The target was a DUF3846 domain-containing protein from unclassified Caudoviricetes.

Target sequence: MATQTALIIPADGSPVREVEYQDKDSYRTMSDGVGGTITTCPGFTMDAWANDDGFALALPLNVRVSQAVRAAYPYGIVGDVIIPKLTPTKRAKLTKMGLL

Starting minibinder: MAEEAVRRVLEAIRRRFPDPEELERLFLRLVELVAEILPSEEALERFIESRLEFIEEVLDGNEPDVEQALRYQIAQFEALRRRRAQ

Folding the sequences together gives this model.
């Protein structure tokens, strides 16, 4: 199927990364991107995934994402965040959020 | 190491808030809960340092937001501890 692009927003403050993947590899790509089982990352208007065990594993605070979603979710996001299937519309929204 | 990081957060709380006692108590409770879960002192230290970063960079030292976040996180870790004790 089609090649897709996902955005990884690392918790350690390193530059955001884009990764290409095939539709058939979508779950594995998302799971690898967060380092485990995925859950919905709150505060986005698009699919965004975080590590389902993030608090239990004491993953580091993702300052950039936490600030971006603060109005909707003021409790803090931990770990790397991955956003699947980038489109021009999603990129524009992410730029407006300060994440691109 | 972890003890020093705890001290730095407590000092930051005292410096920023005129009546810091409840926030200090909540933070220490959170540290106690997380210390039971994390696999090493190094991991605990990193968690504690991230709390200072959260208070200062994400919440901008807004006292009601800090209290709310600490209570939320305490509740999450208390629930996790209960599940593991089953």
């Amino acid at each position: 199927m089609a090649t897709q692009t996902a955005l990884i927003i690392p918790a350690d403050g390193s530059p955001v990364r884009e990764v290409e993947y095939q539709d058939k590899d979508s779950y594995r790509t998302m799971s690898d991107g967060v380092g485990g089982t995925i859950t919905t990352c709150p505060g986005f208007t698009m699919d965004a995934w975080a590590n389902d065990d993030g608090f239990a594993l004491a993953l580091p605070l993702n300052v950039r994402v936490s600030q971006a979603v603060r109005a909707a979710y003021p409790y803090g996001i931990v770990g790397d965040v991955i956003i699947p299937k980038l489109t021009p519309t999603k990129r524009a929204k992410l730029t407006k959020m300060g994440l691109l | 190491m972890a003890e020093e990081a705890v001290r730095r957060v407590l000092e930051a709380i005292r410096r920023r808030f005129p009546d810091p006692e409840e926030l200090e108590r909540l933070f220490l409770r959170l540290v106690e809960l997380v210390a039971e879960i994390l696999p090493s002192e190094e991991a605990l230290e990193r968690f504690i340092e991230s709390r200072l970063e959260f208070i200062e960079e994400v919440l901008d030292g807004n006292e009601p937001d800090v209290e709310q976040a600490l209570r939320y996180q305490i509740a999450q870790f208390e629930a996790l501890r209960r599940r593991r004790a089953q």

All structures and binding effects described here were predicted by computer, and none was measured.

The first variant carried the replacement E57Y in helix 3 of the binder. The starting design, which served as the baseline, could not be placed reliably on the target, so E57 had no known partner. By the model, the variant was less likely to bind, and it was dropped. Its position was also unresolved, leaving no contacts to explain the decline.

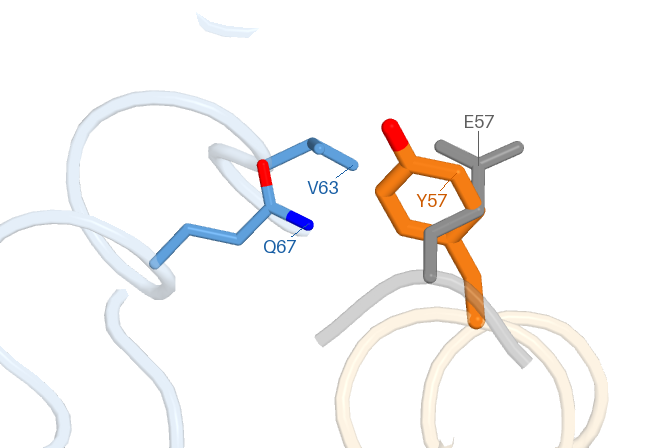
E57Y is shown near target V63 and Q67, with the old side chain gray, the new one orange and target residues blue. Each close-up shows one of several predicted models, with close polar atoms joined by dashes; a bond that most other predictions lack is treated as absent in the text.

I37R in helix 2 was paired with E53A in helix 3, again with no known contacts for either old residue. The modelled likelihood of binding stayed about the same, and the baseline was retained. Adding a positive charge and removing a negative one had produced no well-defined complex.

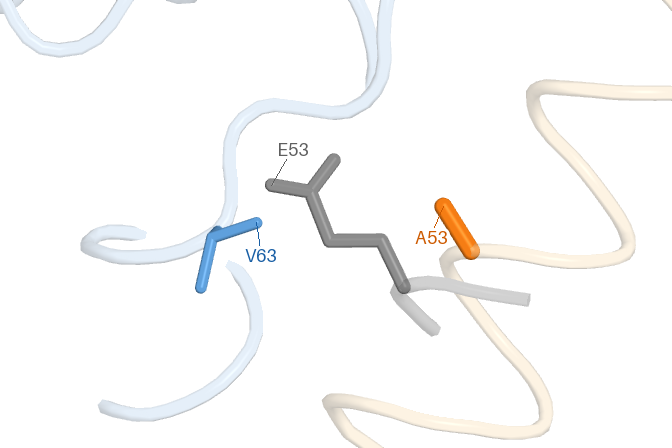
The E53A replacement is shown with target V63.

Next came R51L in helix 3 and A69I in helix 4, two more positions without assigned partners. The model found this variant more likely to bind, and it became the baseline. An interface could now be read: binder L51 lay against target L61, and binder I69 against target Y75. Both replacements offered branched hydrocarbon to hydrophobic target side chains, which probably helped settle the binder, although neither could be credited separately.

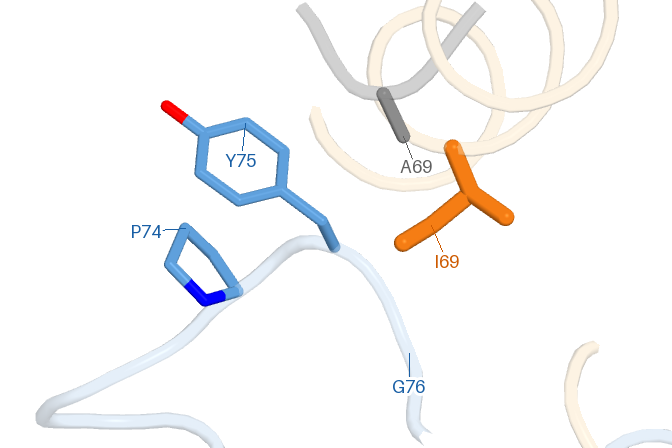
A69I is shown beside target P74, Y75 and G76.

Y72F removed a hydroxyl from helix 4, where the tyrosine had touched target F55 and Y75 and hydrogen-bonded to target Y73. Binding became more likely in the model, so F72 was carried forward. The phenylalanine kept both aromatic partners, while the hydrogen bond disappeared, as did a contact between binder Q68 and target P74. The ring seemed to be the useful part. A hydroxyl must shed water to enter an interface, and its hydrogen bond may not repay that cost.

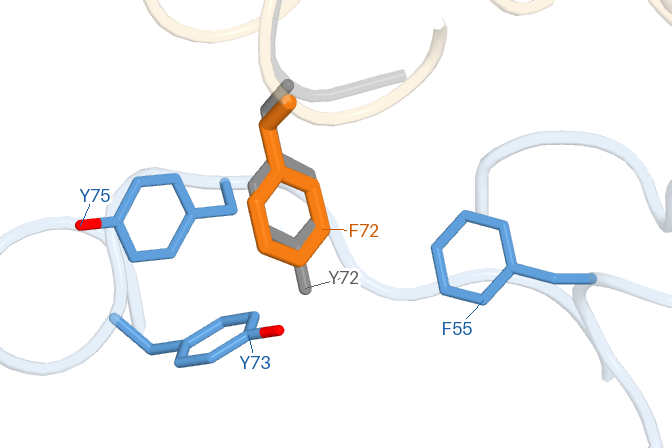
Y72F is shown among target F55, Y73 and Y75.

I69N put a polar amide in place of the isoleucine resting on target Y75. This variant was much less likely to bind, by the model, and was discarded. The binder no longer had a dependable placement. Asparagine is close to isoleucine in size but prefers water, which suggested that the target ring needed a nonpolar partner here.

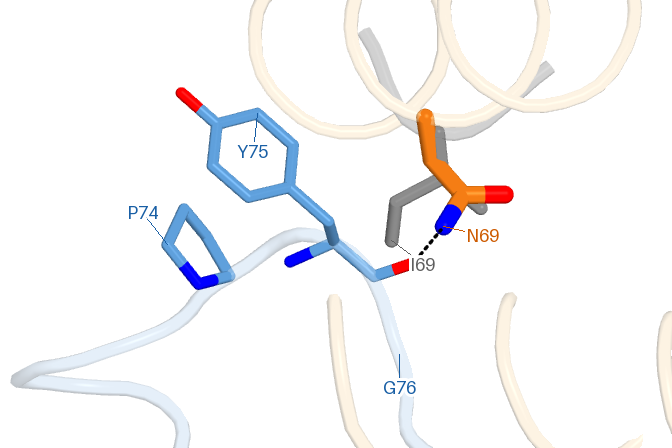
I69N is shown next to target P74, Y75 and G76.

F72E exchanged the ring that contacted target F55 and Y75 for a carboxylate. The predicted chance of binding fell sharply, and F72 stayed. No clear binding arrangement emerged, plausibly because glutamate gave up the aromatic packing and brought a charge to a largely nonpolar patch.

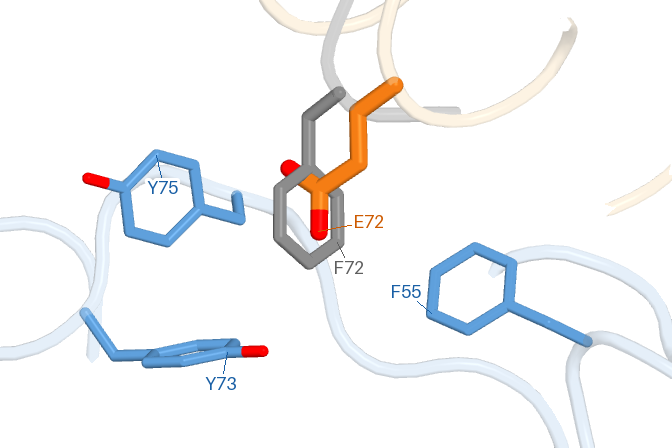
F72E is shown with target F55, Y73 and Y75.

One turn along helix 4, Q76M replaced a glutamine that leaned on target F55. The model judged the variant less likely to bind than the baseline, and it was set aside. Methionine still reached F55, so the contacts did not explain the difference. Greater hydrophobicity beside an aromatic ring was evidently no guarantee of a gain.

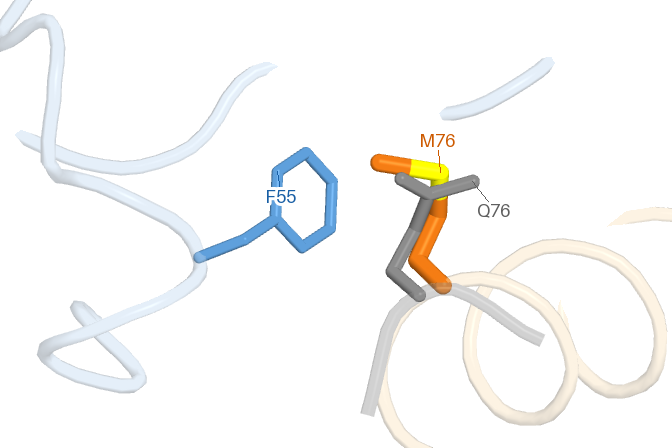
Q76M is shown beside target F55.

F72L substituted an aliphatic side chain for the phenylalanine touching target F55 and Y75. The variant was far less likely to bind, according to the model, and was rejected. Its location on the target became uncertain. Because leucine is hydrophobic and uncharged, the result suggested that position 72 needed the breadth and flat face of a ring, which tyrosine and phenylalanine both supplied.

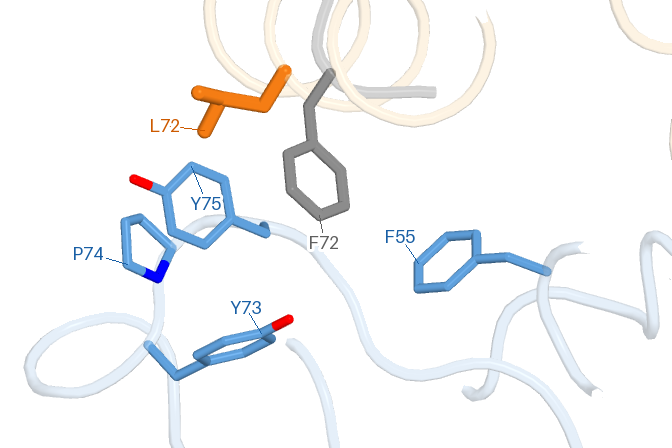
F72L is shown near target F55, Y73, P74 and Y75.

In Q68E, a helix 4 glutamine lying against target Y75 became its charged counterpart. The model made binding less likely, so the baseline kept Q68. Glutamate preserved the contact with Y75. With the shape nearly unchanged, the charge was the probable cause, since a carboxylate is harder to shield from water than an amide and poorly suits the face of an aromatic ring.

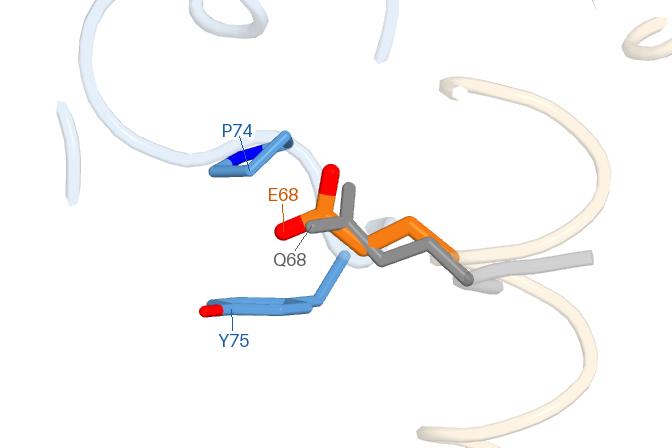
Q68E is shown with target P74 and Y75.

Q76F installed a ring where the glutamine met target F55. By the model, this left the binder much less likely to bind, and the replacement was not kept. The complex could no longer be predicted with confidence. Methionine had also fared worse than glutamine, so the site may have favored a polar tip, with the rigid bulk of phenylalanine adding a further penalty.

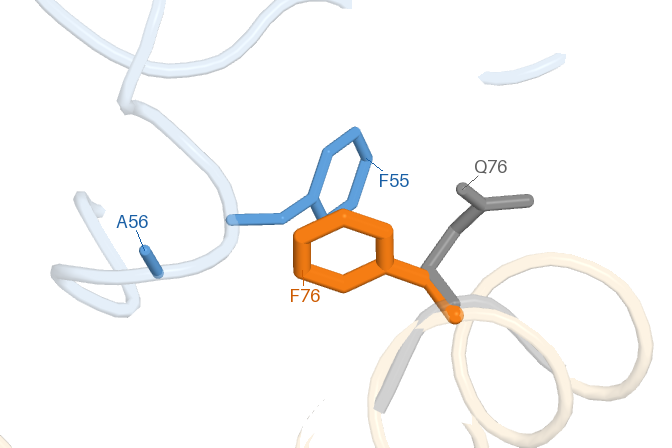
Q76F is shown near target F55 and A56, with the variant laid onto the earlier design's pose.

Farther along helix 4, L80Y enlarged a leucine that touched target A56. The modelled likelihood of binding dropped steeply, and the baseline stood. Tyrosine still contacted A56 but found no additional partner. The contacts gave no clear reason for so large a loss, though a long ring may have fitted awkwardly where the helix approached this small target residue.

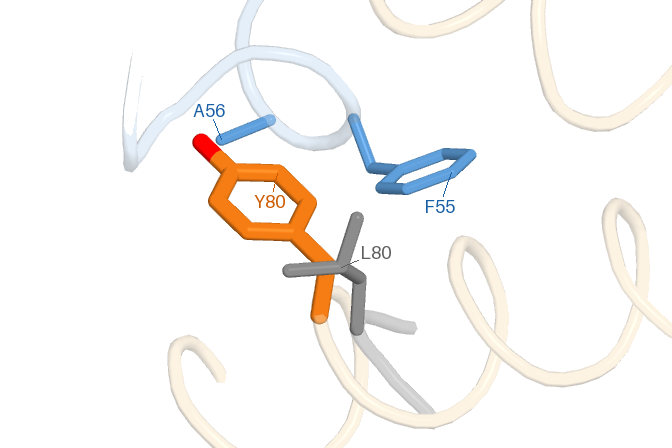
L80Y is shown beside target F55 and A56.

E53V and F54H arrived together in helix 3. Binder E53 had touched target V63, while F54 had spanned target L61, V63 and S66. The model rated the pair far less likely to bind, and both were dropped. The variant had no settled position. Histidine may have been too small and polar for that patch, and valine may have weakened the helix, but their effects could not be separated.

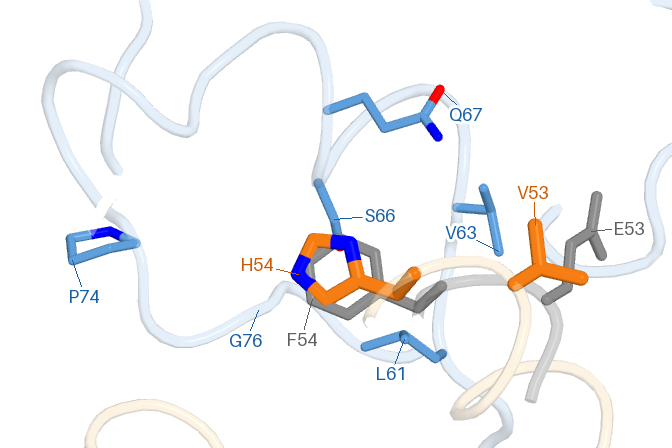
F54H and E53V are shown with nearby target residues, including L61, V63 and S66.

F72D placed a short acidic side chain where phenylalanine met target F55 and Y75. Binding was much less likely by the model, and F72 remained. As with glutamate and leucine, no trustworthy complex resulted. The shared loss of the ring was the simplest explanation, perhaps compounded here by aspartate's charge and poor fit in helices.

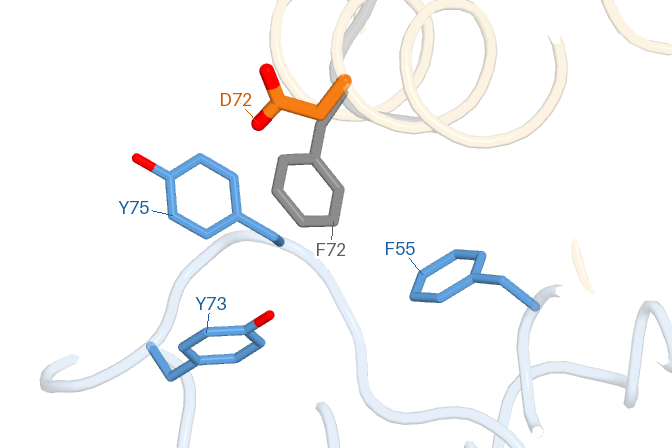
F72D is shown near target F55, Y73 and Y75, with the variant laid onto the earlier design's pose.

L80I changed only the branching of the side chain against target A56. This variant was more likely to bind, by the model, and took over as the baseline. Isoleucine touched target F55 as well as A56. Elsewhere, binder Q68 regained target P74, and binder R84 formed a hydrogen bond to the backbone of target A56. Branching closer to the main chain may have seated the helix more snugly, as the bulkier tyrosine apparently could not.

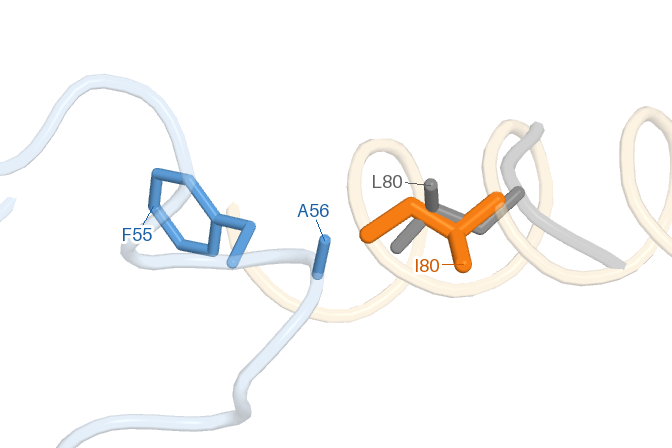
L80I is shown against target F55 and A56.

N62W altered the loop between helices 3 and 4, where the asparagine had only grazed target R70. The model considered the variant far less likely to bind, and N62 was kept. Tryptophan did lie against R70, but three other contacts vanished: binder I37 with target L57, binder V58 with target Q67, and binder L59 with R70. The large ring probably shifted the binder or reshaped the loop, gaining one contact at the expense of several.

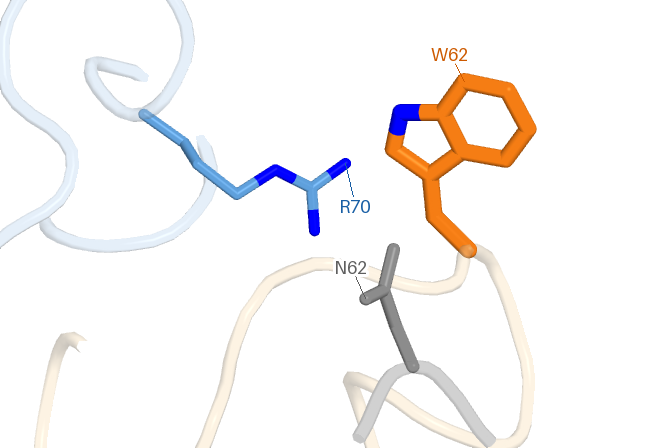
N62W is shown beside target R70, with the old binder laid onto the new pose.

F77V shortened a helix 4 residue that bridged target F55 and A58. The chance of binding fell greatly in the model, and the baseline was unchanged. No reliable placement survived. Valine was presumably too short to cover both partners, even though it remained hydrophobic.

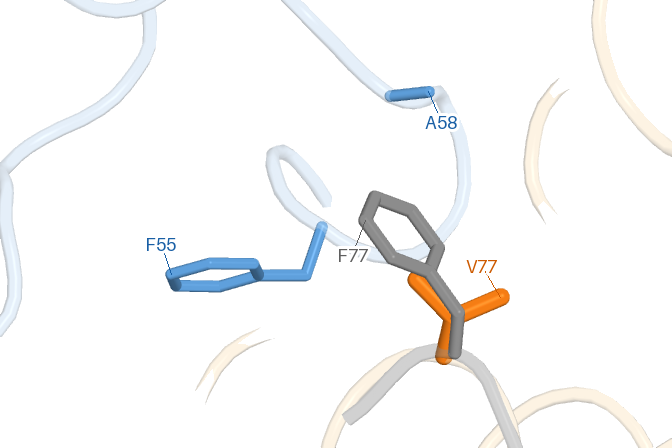
F77V is shown with target F55 and A58.

Near the end of helix 4, R84Y replaced the arginine hydrogen-bonded to the backbone of target A56. The resulting variant was much less likely to bind, by the model, and was abandoned. Tyrosine made no persistent contact with the target, and binder I37 lost its contact with target A58. Arginine's long, flexible side chain is well suited to donating a hydrogen bond to a backbone carbonyl, which the stiffer tyrosine probably could not reach.

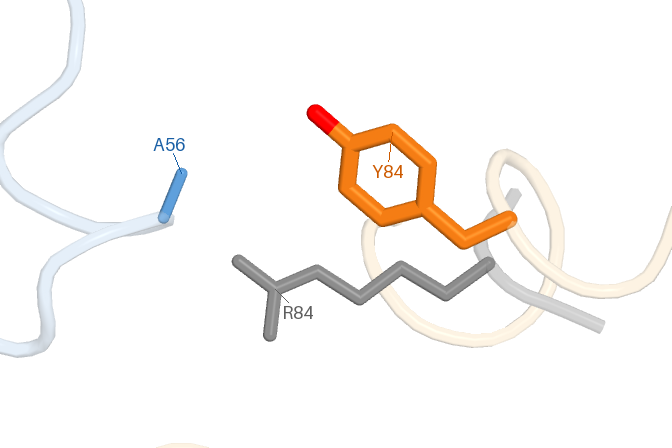
R84Y is shown near target A56.

F77Y added a hydroxyl to the ring lying on target F55 and A58. By the model, the variant was far more likely to bind, and it became the new baseline. Tyrosine kept both partners while the surrounding interface adjusted. Binder V34 gained target A58 and binder F47 gained target L61, whereas binder L51 left L61 and binder F72 left F55. No hydrogen bond from the hydroxyl to the target appeared, so the size of the gain was not fully explained. It may have come from a small reseating of the binder that preserved the aromatic packing.

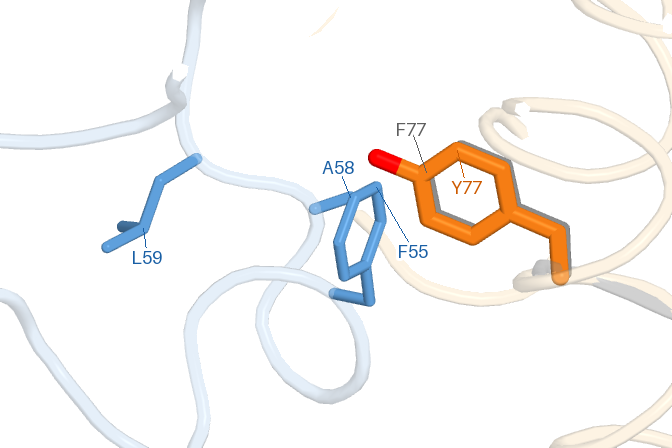
F77Y is shown with target F55, A58 and L59.

Q73L and Q76L replaced two helix 4 glutamines that both touched target F55, with Q73 also hydrogen-bonding to the backbone of target Y75. Together they made binding much less likely in the model, and neither was retained. The binder's position again became indeterminate. A leucine side chain could not supply Q73's hydrogen bond, and nonpolar replacements had already fared poorly at position 76, so either change or both may have been responsible.

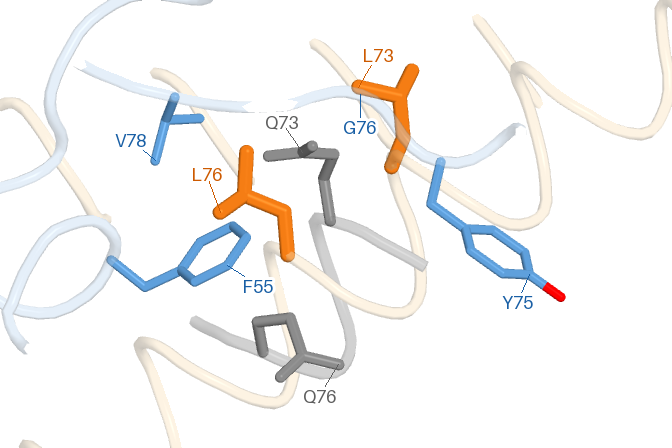
Q73L and Q76L are shown near target F55, Y75, G76 and V78, with the variant laid onto the earlier design's pose.

The best design overall combined R51L, A69I, Y72F, L80I and F77Y. It was far more likely to bind than the starting design, by the model, and its interface was predicted with confidence.

Final minibinder: MAEEAVRRVLEAIRRRFPDPEELERLFLRLVELVAEILPSEEALERFIESLLEFIEEVLDGNEPDVEQILRFQIAQYEAIRRRRAQ

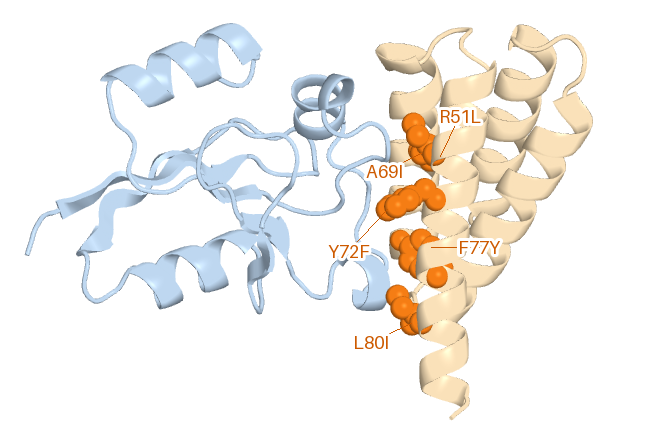
The final complex is shown with the target pale blue, the binder pale orange and the side chains that differ from the start as orange spheres.

The predictions favored a binder whose helix 4 covered target F55 and Y75 with closely fitted side chains. Against target Y75, that meant nonpolar isoleucine at binder position 69, an aromatic ring at 72, preferably phenylalanine, and neutral glutamine at 68. Around target F55, A56 and A58, it meant tyrosine at 77, compact isoleucine at 80 and glutamine at 76. Binder Q73 and R84 added hydrogen bonds to the target backbone, although Q73 was never tested alone.

The rest of the predicted interface was less thoroughly probed. Binder V34, I37 and L38 gathered around target A58, and binder F47, S50, E53 and F54 covered the stretch from target P60 to S66. Binder V58 and L59 met target R70, which also formed a salt bridge with binder D65.

The model disfavored acidic residues at binder positions 68 and 72, a polar amide at 69, loss of the ring at 72 or 77, nonpolar residues at 76, and the bulky aromatics tried at 62, 80 and 84. Within the established interface, it favored small adjustments of shape that preserved both the aromatic packing and the hydrogen bonds to the target backbone.